# Minibinder substitutions against a Staphylococcus TetR family regulator

The target is a TetR family transcriptional regulator from Staphylococcus.

Target sequence: MNFLKNNRNTIQSVLNITYYGEVTIIVYNQLYKGIERQVDFDIRYGIRFNIDLEVYMEFLAGGILRIIYAWLKQGQKQSVDELTLEIVKIINGMRETHIKKF

Starting binder: MRYSEYFLAFIAALIRAKAASKKLKEAGVPLEVIISAQEAFDEFEDEAFEAFEEDPDEDSLEEYIEDLEDYVDELEEELAELIEEA

Predicted starting complex, target first:
């Protein structure tokens, strides 16, 4: 039986990794979508960007995802509101750097 | 900055939903259920945003914010009940 038992344990490990990966992908896609909506609002209201928007949005989504996961791993030492405000500070600072100023 | 308020509410709700998913995992909830819960939040937020985007004004933005806050409030309440019963 060692083959079947070993393969059973391996299958369980792969299934767990797959489910975890799917949650991460869902959260990443949701972050990207939310950022894209904000960029679309900015453009609709006359703001112009001086950076490749796909690069900009990918960078923000990846960075925010990592910030959330680090916060969870470290025991959520900041409140949700505190973390949210820090994320928004980062985004606002990067947005200010990459909008055209006339 | 009406649209800055959108993003603030969106991010806070997303963080709360993800924190709830972690508590579900710690409580021994199967990952399959956690994935479904995260997908349900995603679908709810999409529907709330679509309603806001159809007629974006101060009232519809406030409704979007309230809908998201109500959703995550209920999620956290259901989580607390689940942990108490376990």
């Amino acid at each position: 039986m060692n083959f079947l038992k070993n393969n059973r344990n391996t299958i369980q490990s792969v299934l767990n990794i797959t489910y975890y990966g799917e949650v991460t992908i869902i959260v990443y896609n949701q972050l990207y979508k939310g950022i894209e909506r904000q960029v679309d609002f900015d453009i609709r209201y006359g703001i112009r960007f001086n950076i490749d928007l796909e690069v900009y949005m990918e960078f923000l989504a990846g960075g925010i995802l990592r910030i959330i996961y680090a916060w969870l791993k470290q025991g959520q030492k900041q409140s949700v509101d505190e973390l949210t405000l820090e994320i928004v500070k980062i985004i606002n600072g990067m947005r200010e750097t990459h909008i055209k100023k006339f | 900055m009406r649209y800055s308020e959108y993003f603030l509410a969106f991010i806070a709700a997303l963080i709360r939903a993800k924190a709830a998913s972690k508590k579900l995992k710690e409580a021994g909830v199967p990952l399959e259920v956690i994935i479904s819960a995260q997908e349900a939040f995603d679908e709810f937020e999409d529907e709330a945003f679509e309603a806001f985007e159809e007629d974006p004004d101060e009232d519809s933005l406030e409704e979007y914010i309230e809908d998201l806050e109500d959703y995550v409030d209920e999620l956290e309440e259901e989580l607390a009940e689940l942990i108490e019963e376990a």

Nothing here was tested at the bench: the structures and all effects on binding are a model's predictions.

## Hydrophobic contacts and the binder's first helix

The first mutant combines Ile11 to Gln, in the binder's helix 1, with Leu31 to Met, in helix 2. In the template (the best design so far, initially the starting binder), Ile11 rests against target Thr84 and Leu31 against target Tyr19. When the pair is modeled, the complex is greatly destabilized. The mutant cannot be placed reliably, so its contacts are unknown. Burying a polar amide at position 11 could be costly, but the two effects cannot be separated.

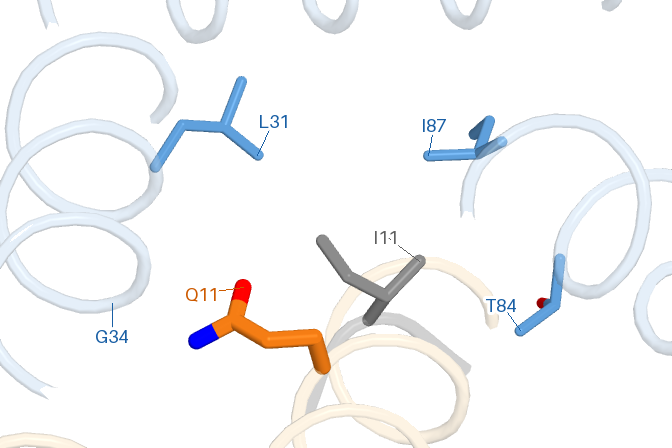
Ile11 to Gln, overlaid on the template's pose near target Leu31, Gly34, Thr84 and Ile87, with the old side chain gray, the new one orange and target residues blue. Here and below, any dashes link polar atoms that lie close in one sampled model; only those that persist from model to model count as bonds in the text.

Ser4 to Leu changes a residue near the start of helix 1 that only grazes target Gln38. The computed call is that binding is sharply down. Again no dependable pose emerges. A bulky hydrophobic group may not suit this spot, though there are no contacts to confirm that.

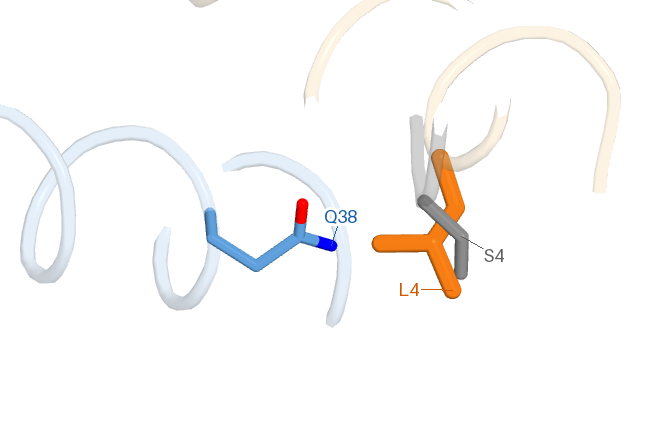
Ser4 to Leu, overlaid on the template's pose, with target Gln38.

Lys18 to Met alters a helix 1 residue lying among target Val23, Val27, Tyr69 and Leu72. Predicted affinity turns out higher. Met18 keeps Val27, Tyr69 and Leu72 and trades Val23 for Ile68, while binder Leu14 gains target Val27 and binder Ala19 loses target Trp71. Methionine probably offers lysine's flexible reach without bringing a charge into a hydrophobic pocket. This mutant becomes the template.

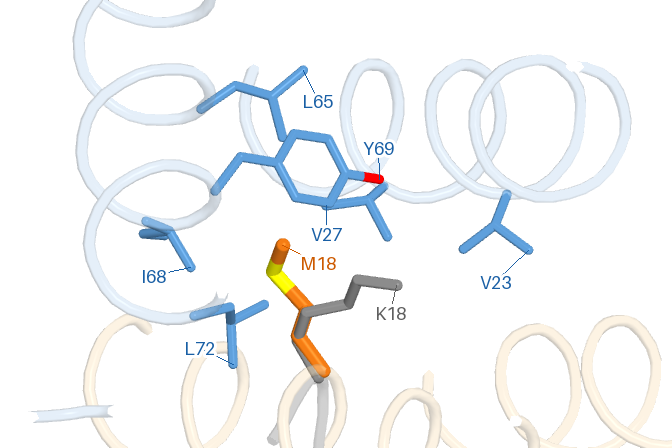
Lys18 to Met, with target Val23, Val27, Leu65, Ile68, Tyr69 and Leu72.

Phe10 to Leu removes a helix 1 ring that lies against target Leu31 and Gly34. In simulations of the complex, this mutant is predicted to bind less favorably than the template. Leu10 only brushes target Gln30 and Gly34, and other helix 1 contacts shift, with Tyr6 losing target Phe41. Glycine leaves a bare patch on the target's helix, which a broad ring likely covers better than leucine can.

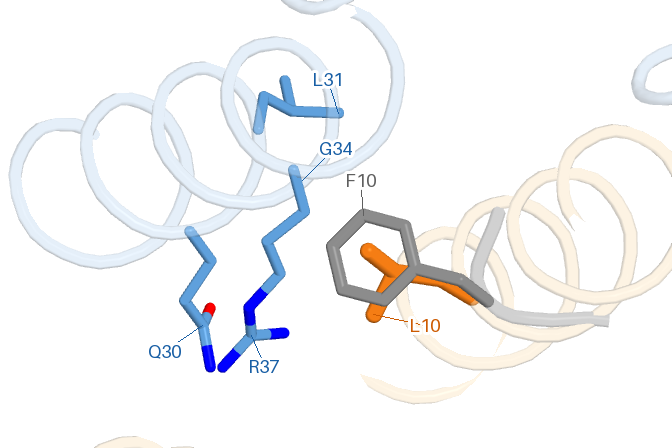
Phe10 to Leu, with target Gln30, Leu31, Gly34 and Arg37.

## Contacts with target Glu22, Leu72 and Thr84

Ile35 to Val shortens a helix 2 side chain that touches target Glu22. The modeled complex is essentially unaffected. Val35 makes only glancing contact with target Glu22, Val23 and Ile26, suggesting that the missing methyl group contributes little. The template keeps Ile35.

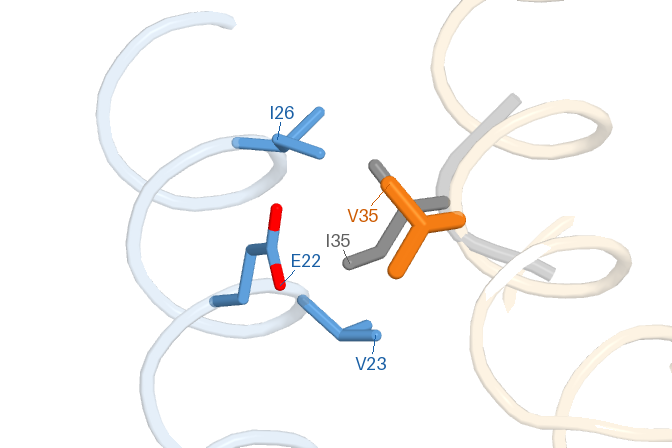
Ile35 to Val, with target Glu22, Val23 and Ile26.

Lys22 to Ser changes a helix 1 residue that leans on target Leu72. The prediction here is that binding is flat. Ser22 still reaches Leu72, so lysine's length and charge appear unnecessary. The substitution is not carried forward.

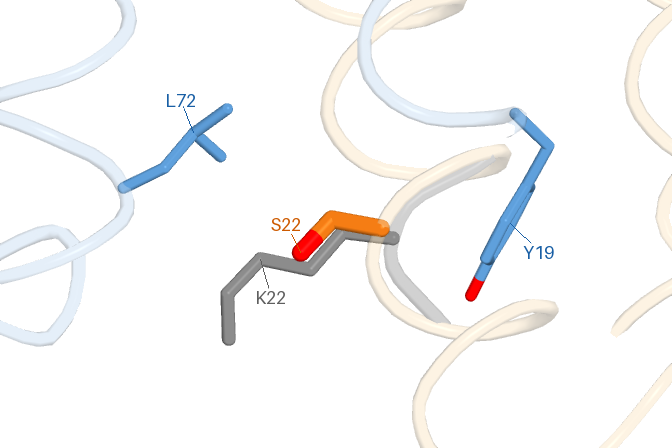
Lys22 to Ser, with target Tyr19 and Leu72.

Ile11 to Thr returns to the binder position facing target Thr84. Computed affinity turns out about the same. Thr11 holds that contact and adds target Ile87. Threonine is branched at the beta carbon like isoleucine, and that compact shape may let the site accept some polarity. Ile11 stays.

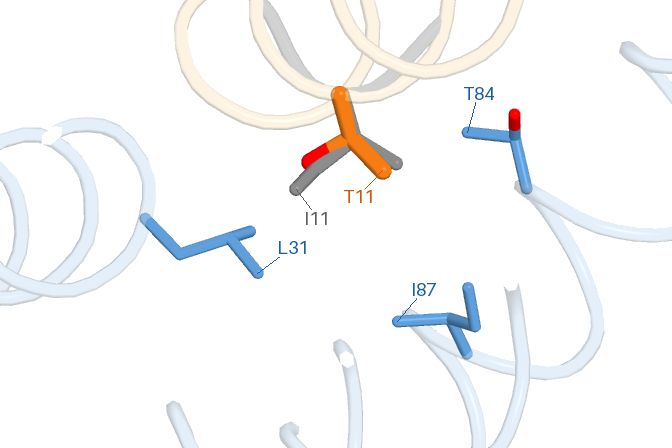
Ile11 to Thr, with target Leu31, Thr84 and Ile87.

## Charged contacts and their neighbors

The next mutant pairs Asp42 to Ala with Phe49 to Thr, both in helix 2. Asp42 touches target Gln30 and forms a salt bridge with target Lys33, while Phe49 lies against target Arg37 and Phe41. The mutant is computed to bind less favorably than the template. Ala42 retains only Gln30, and Thr49 only Arg37. Binder Tyr6 also loses its hydrogen bond to the backbone of target Gly34 and its contacts with Arg37 and Phe41. The lost salt bridge, the lost ring or both could be responsible.

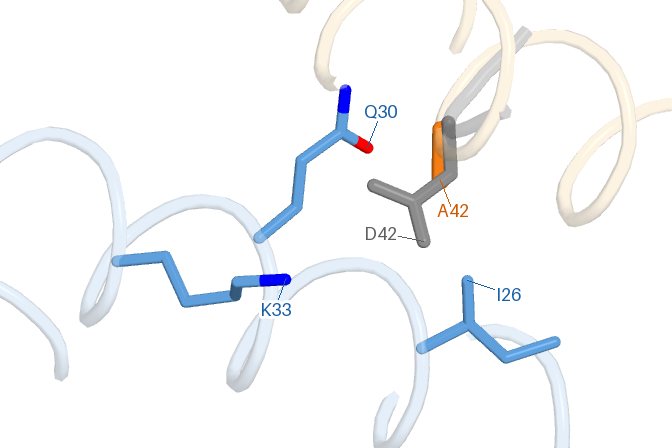
Asp42 to Ala, with target Ile26, Gln30 and Lys33.

Glu45 to Gln comes with Phe49 to Met. Binder Glu45 forms a salt bridge with target Arg37, beside the Phe49 contacts with Arg37 and Phe41. When these substitutions are modeled, the complex is strongly destabilized. Gln45 hydrogen-bonds to Arg37, Met49 touches Arg37 but not Phe41, and binder Tyr6 loses the same contacts as before. Both mutants lacking Phe49 fare poorly, hinting that its ring supports this end of the interface, though neither isolates it.

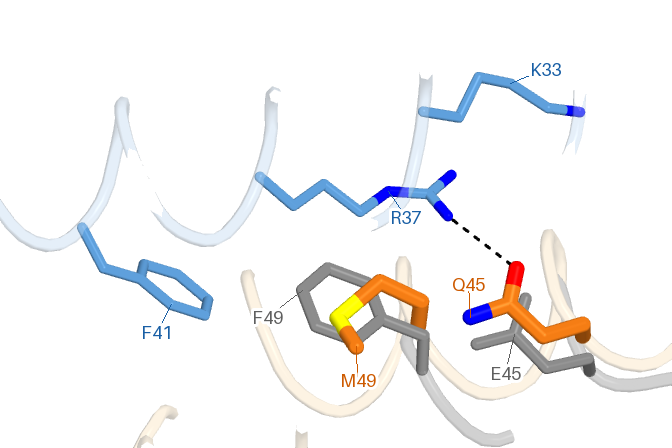
Phe49 to Met and Glu45 to Gln, with target Lys33, Arg37 and Phe41.

Ala12 to Ser and Lys25 to Arg both fall in helix 1, where Ala12 skims target Val80 and Thr84 and Lys25 rests on target Tyr19. The model's call is no real change in binding. Ser12 skims the same residues, and Arg25 finds no lasting partner, so the Tyr19 contact seems to count for little. Neither substitution is kept.

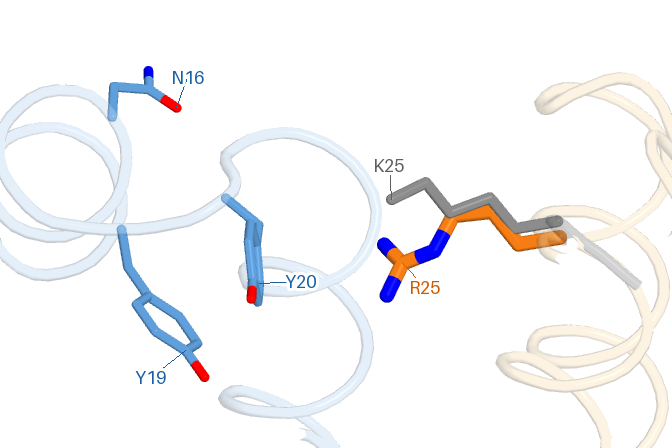
Lys25 to Arg, with target Asn16, Tyr19 and Tyr20.

Lys22 to Gly with Asp42 to Ser replaces the binder side chains that meet target Leu72 and target Gln30 and Lys33, respectively. Predicted affinity comes out roughly unchanged. The backbone of Gly22 hydrogen-bonds to target Tyr19, and Ser42 hydrogen-bonds to Gln30 but cannot form the salt bridge. The new bonds may offset the losses, or the old contacts may matter little. The template stands.

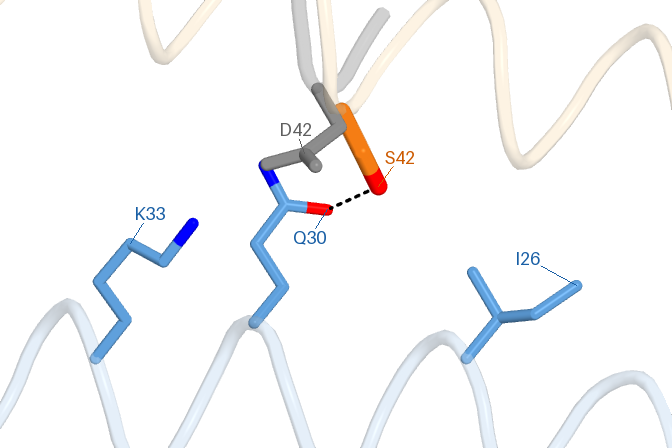
Asp42 to Ser, with target Ile26, Gln30 and Lys33.

Phe7 to Met, in helix 1, is combined with Glu45 to Asn. Phe7 sits against target Gly34, Ile35 and Ile91, and Glu45 pairs with target Arg37. In simulations, the mutant is predicted to bind more favorably than the template. Met7 keeps Ile91 and now meets target Gln38 and Val88, while Asn45 hardly reaches Arg37. Binder Ile11 gains target Ile87, Ala12 settles against Thr84, and binder Gln38 adds a hydrogen bond to target Gln30 involving the backbone, although Tyr6 loses Arg37 and Phe41.

A flexible methionine may seat helix 1 more snugly, but neither substitution can be credited alone. The Glu45 salt bridge is evidently dispensable in this setting, and so is some of Tyr6's packing. This mutant becomes the template.

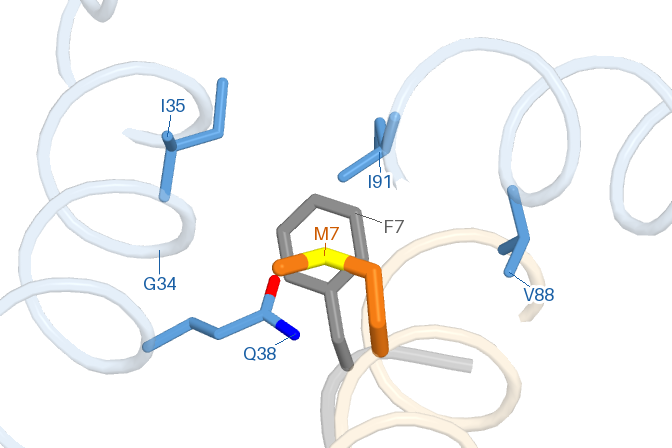
Phe7 to Met, with target Gly34, Ile35, Gln38, Val88 and Ile91.

## The rim of the interface and the outer helix

Ile35 to Val is tried on the new template, where Ile35 touches target Glu22 and Ile26. In the model, the stability of the complex hardly moves. Val35 keeps only Glu22, and the backbone hydrogen bond between binder Gln38 and target Gln30 disappears. Neither loss seems costly, and the template is retained.

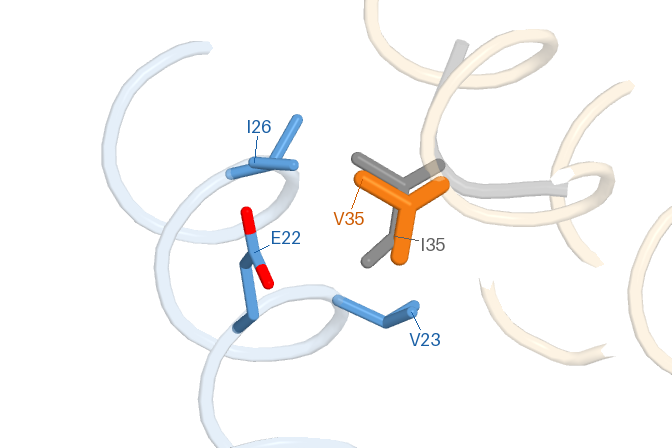
Ile35 to Val, with target Glu22, Val23 and Ile26.

Leu31 to Asp puts a charge on the helix 2 residue that rests against target Tyr19. Binding is forecast to stay level. Asp31 still touches Tyr19, probably with its carboxylate open to water. This tolerance casts suspicion on Gln11 in the first mutant, although Met31 is never tried alone. Leu31 stays.

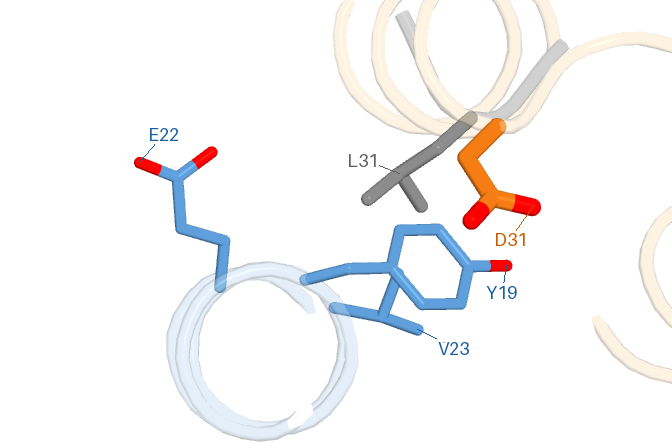
Leu31 to Asp, with target Tyr19, Glu22 and Val23.

Ser4 to Thr modifies a binder residue that now lies just within reach of target Asn92. Expected affinity turns out much the same. Thr4 hydrogen-bonds to Asn92, a bond that may merely replace one to water. Set beside leucine on the starting binder, this suggests that the site prefers small polar residues. Ser4 is retained.

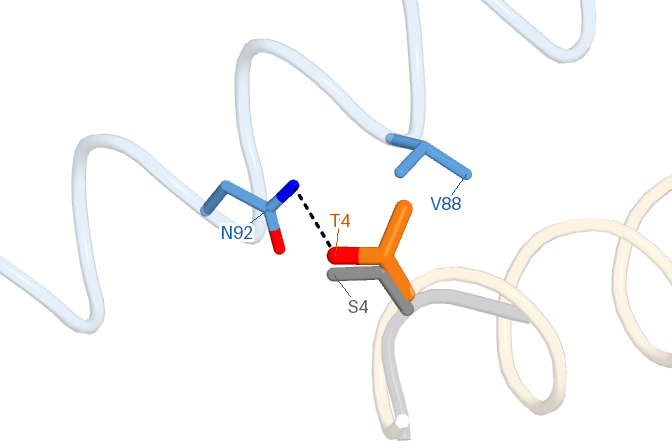
Ser4 to Thr, with target Val88 and Asn92.

Lys25 to Arg is now made alone, with Lys25 lying against target Tyr19 and Tyr20. The mutant is predicted to bind about as favorably as the template. Arg25 keeps Tyr19, leaves Tyr20 and hydrogen-bonds to target Asn16, apparently an even exchange. It is not adopted.

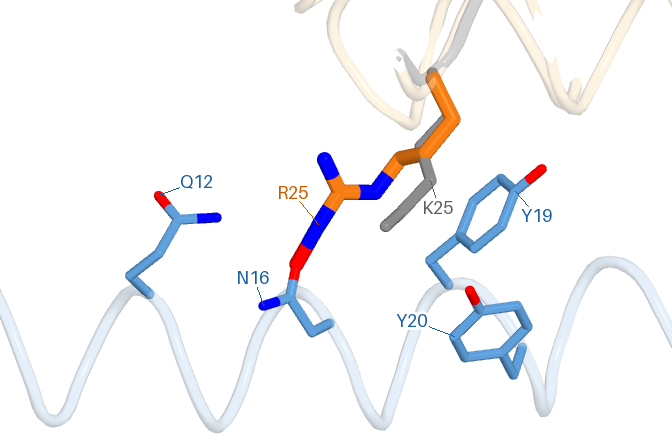
Lys25 to Arg, with target Gln12, Asn16, Tyr19 and Tyr20.

Asp42 to Ala, also alone, changes the binder residue that touches target Gln30 and pairs with Lys33. When it is modeled, the complex is largely unaffected. Ala42 keeps Gln30, while the salt bridge goes, as do the hydrogen bonds from binder Gln38 to target Gln30. These polar links seem to add little. That points to Phe49 to Thr as the likelier cause of the earlier paired mutant's decline, although the template has since changed. Asp42 stays.

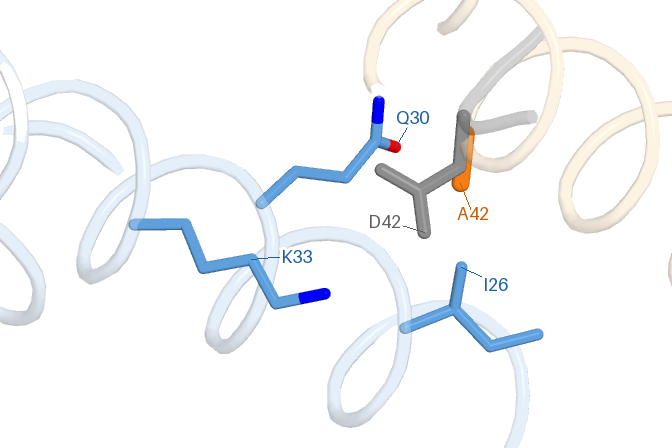
Asp42 to Ala, with target Ile26, Gln30 and Lys33.

Leu31 to Asp and Ile35 to Val are next combined, altering the binder's contacts with target Tyr19, Glu22 and Ile26. The computed verdict is that binding is flat. Asp31 keeps Tyr19, and Val35 keeps Glu22 but loses Ile26. As with the single substitutions, this stretch of helix 2 looks permissive. The template is unchanged.

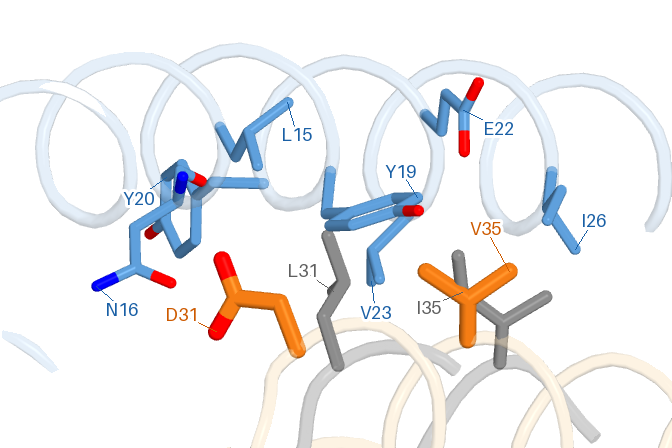
Leu31 to Asp and Ile35 to Val, with target residues including Tyr19, Glu22, Val23 and Ile26.

Glu74 to Asp shortens a residue in the binder's helix 3 that has no persistent contact with the target. Predicted affinity ends up essentially unchanged. Asp74 makes no such contact either, as expected of a conservative swap away from the interface. Binder Tyr3 picks up target Arg95, with no evident link to the substitution. Glu74 stays.

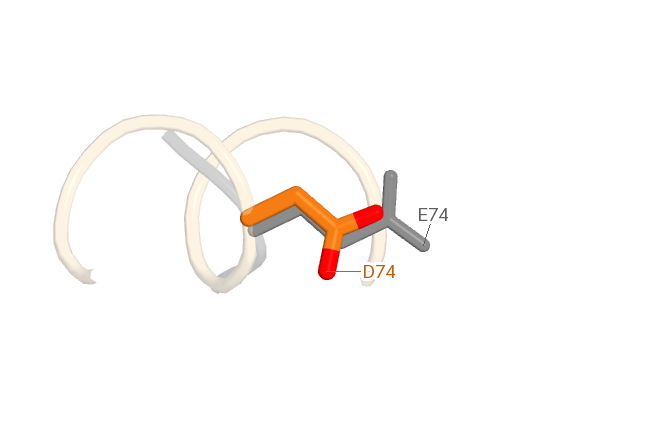
Glu74 to Asp, with no target residue close enough to be drawn.

## The whole interface

The best design overall carries Lys18 to Met, Phe7 to Met and Glu45 to Asn. It is predicted to bind far more favorably than the starting binder, and its interface is modeled with confidence.

Final binder: MRYSEYMLAFIAALIRAMAASKKLKEAGVPLEVIISAQEAFDEFNDEAFEAFEEDPDEDSLEEYIEDLEDYVDELEEELAELIEEA

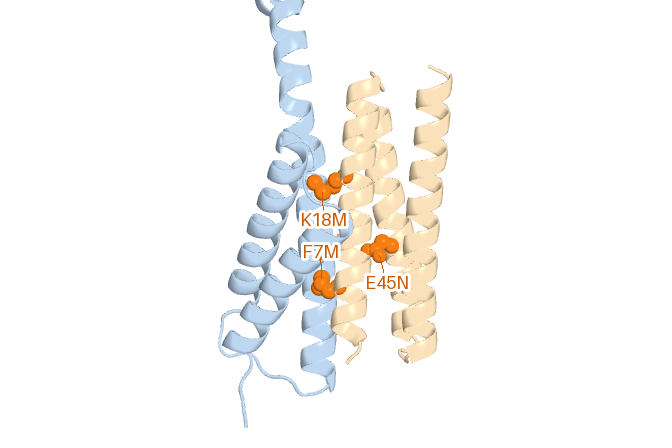
The final complex, with the target pale blue, the binder pale orange and the side chains that differ from the start as orange spheres.

The predictions favor a hydrophobic face on the binder's helix 1. The clearest preference is at position 18, for a flexible, uncharged side chain against target Val27, Ile68 and Leu72. Position 10 favors an aromatic ring over target Leu31 and Gly34, and position 11 accepts compact isoleucine or threonine beside target Thr84 and Ile87. Methionine at position 7 fits against target Val88 and Ile91, though its benefit is seen only together with Asn45. Binder Leu8, Leu14 and Ile15 complete this face but were never varied. On helix 2, the evidence leans toward keeping Phe49 against target Arg37 and Phe41.

The models are largely indifferent to the substitutions tried at binder positions 12, 22, 25, 35 and 74, and to aspartate at 31. The salt bridges from positions 42 and 45 appear optional, and extra hydrogen bonds at the rim bring no clear predicted gain. The predictions argue against lysine at 18, leucine at 10 and leucine in place of a small polar residue at 4. With less certainty, because these changes came only in pairs, they also argue against glutamine at 11 and against losing the ring at 49.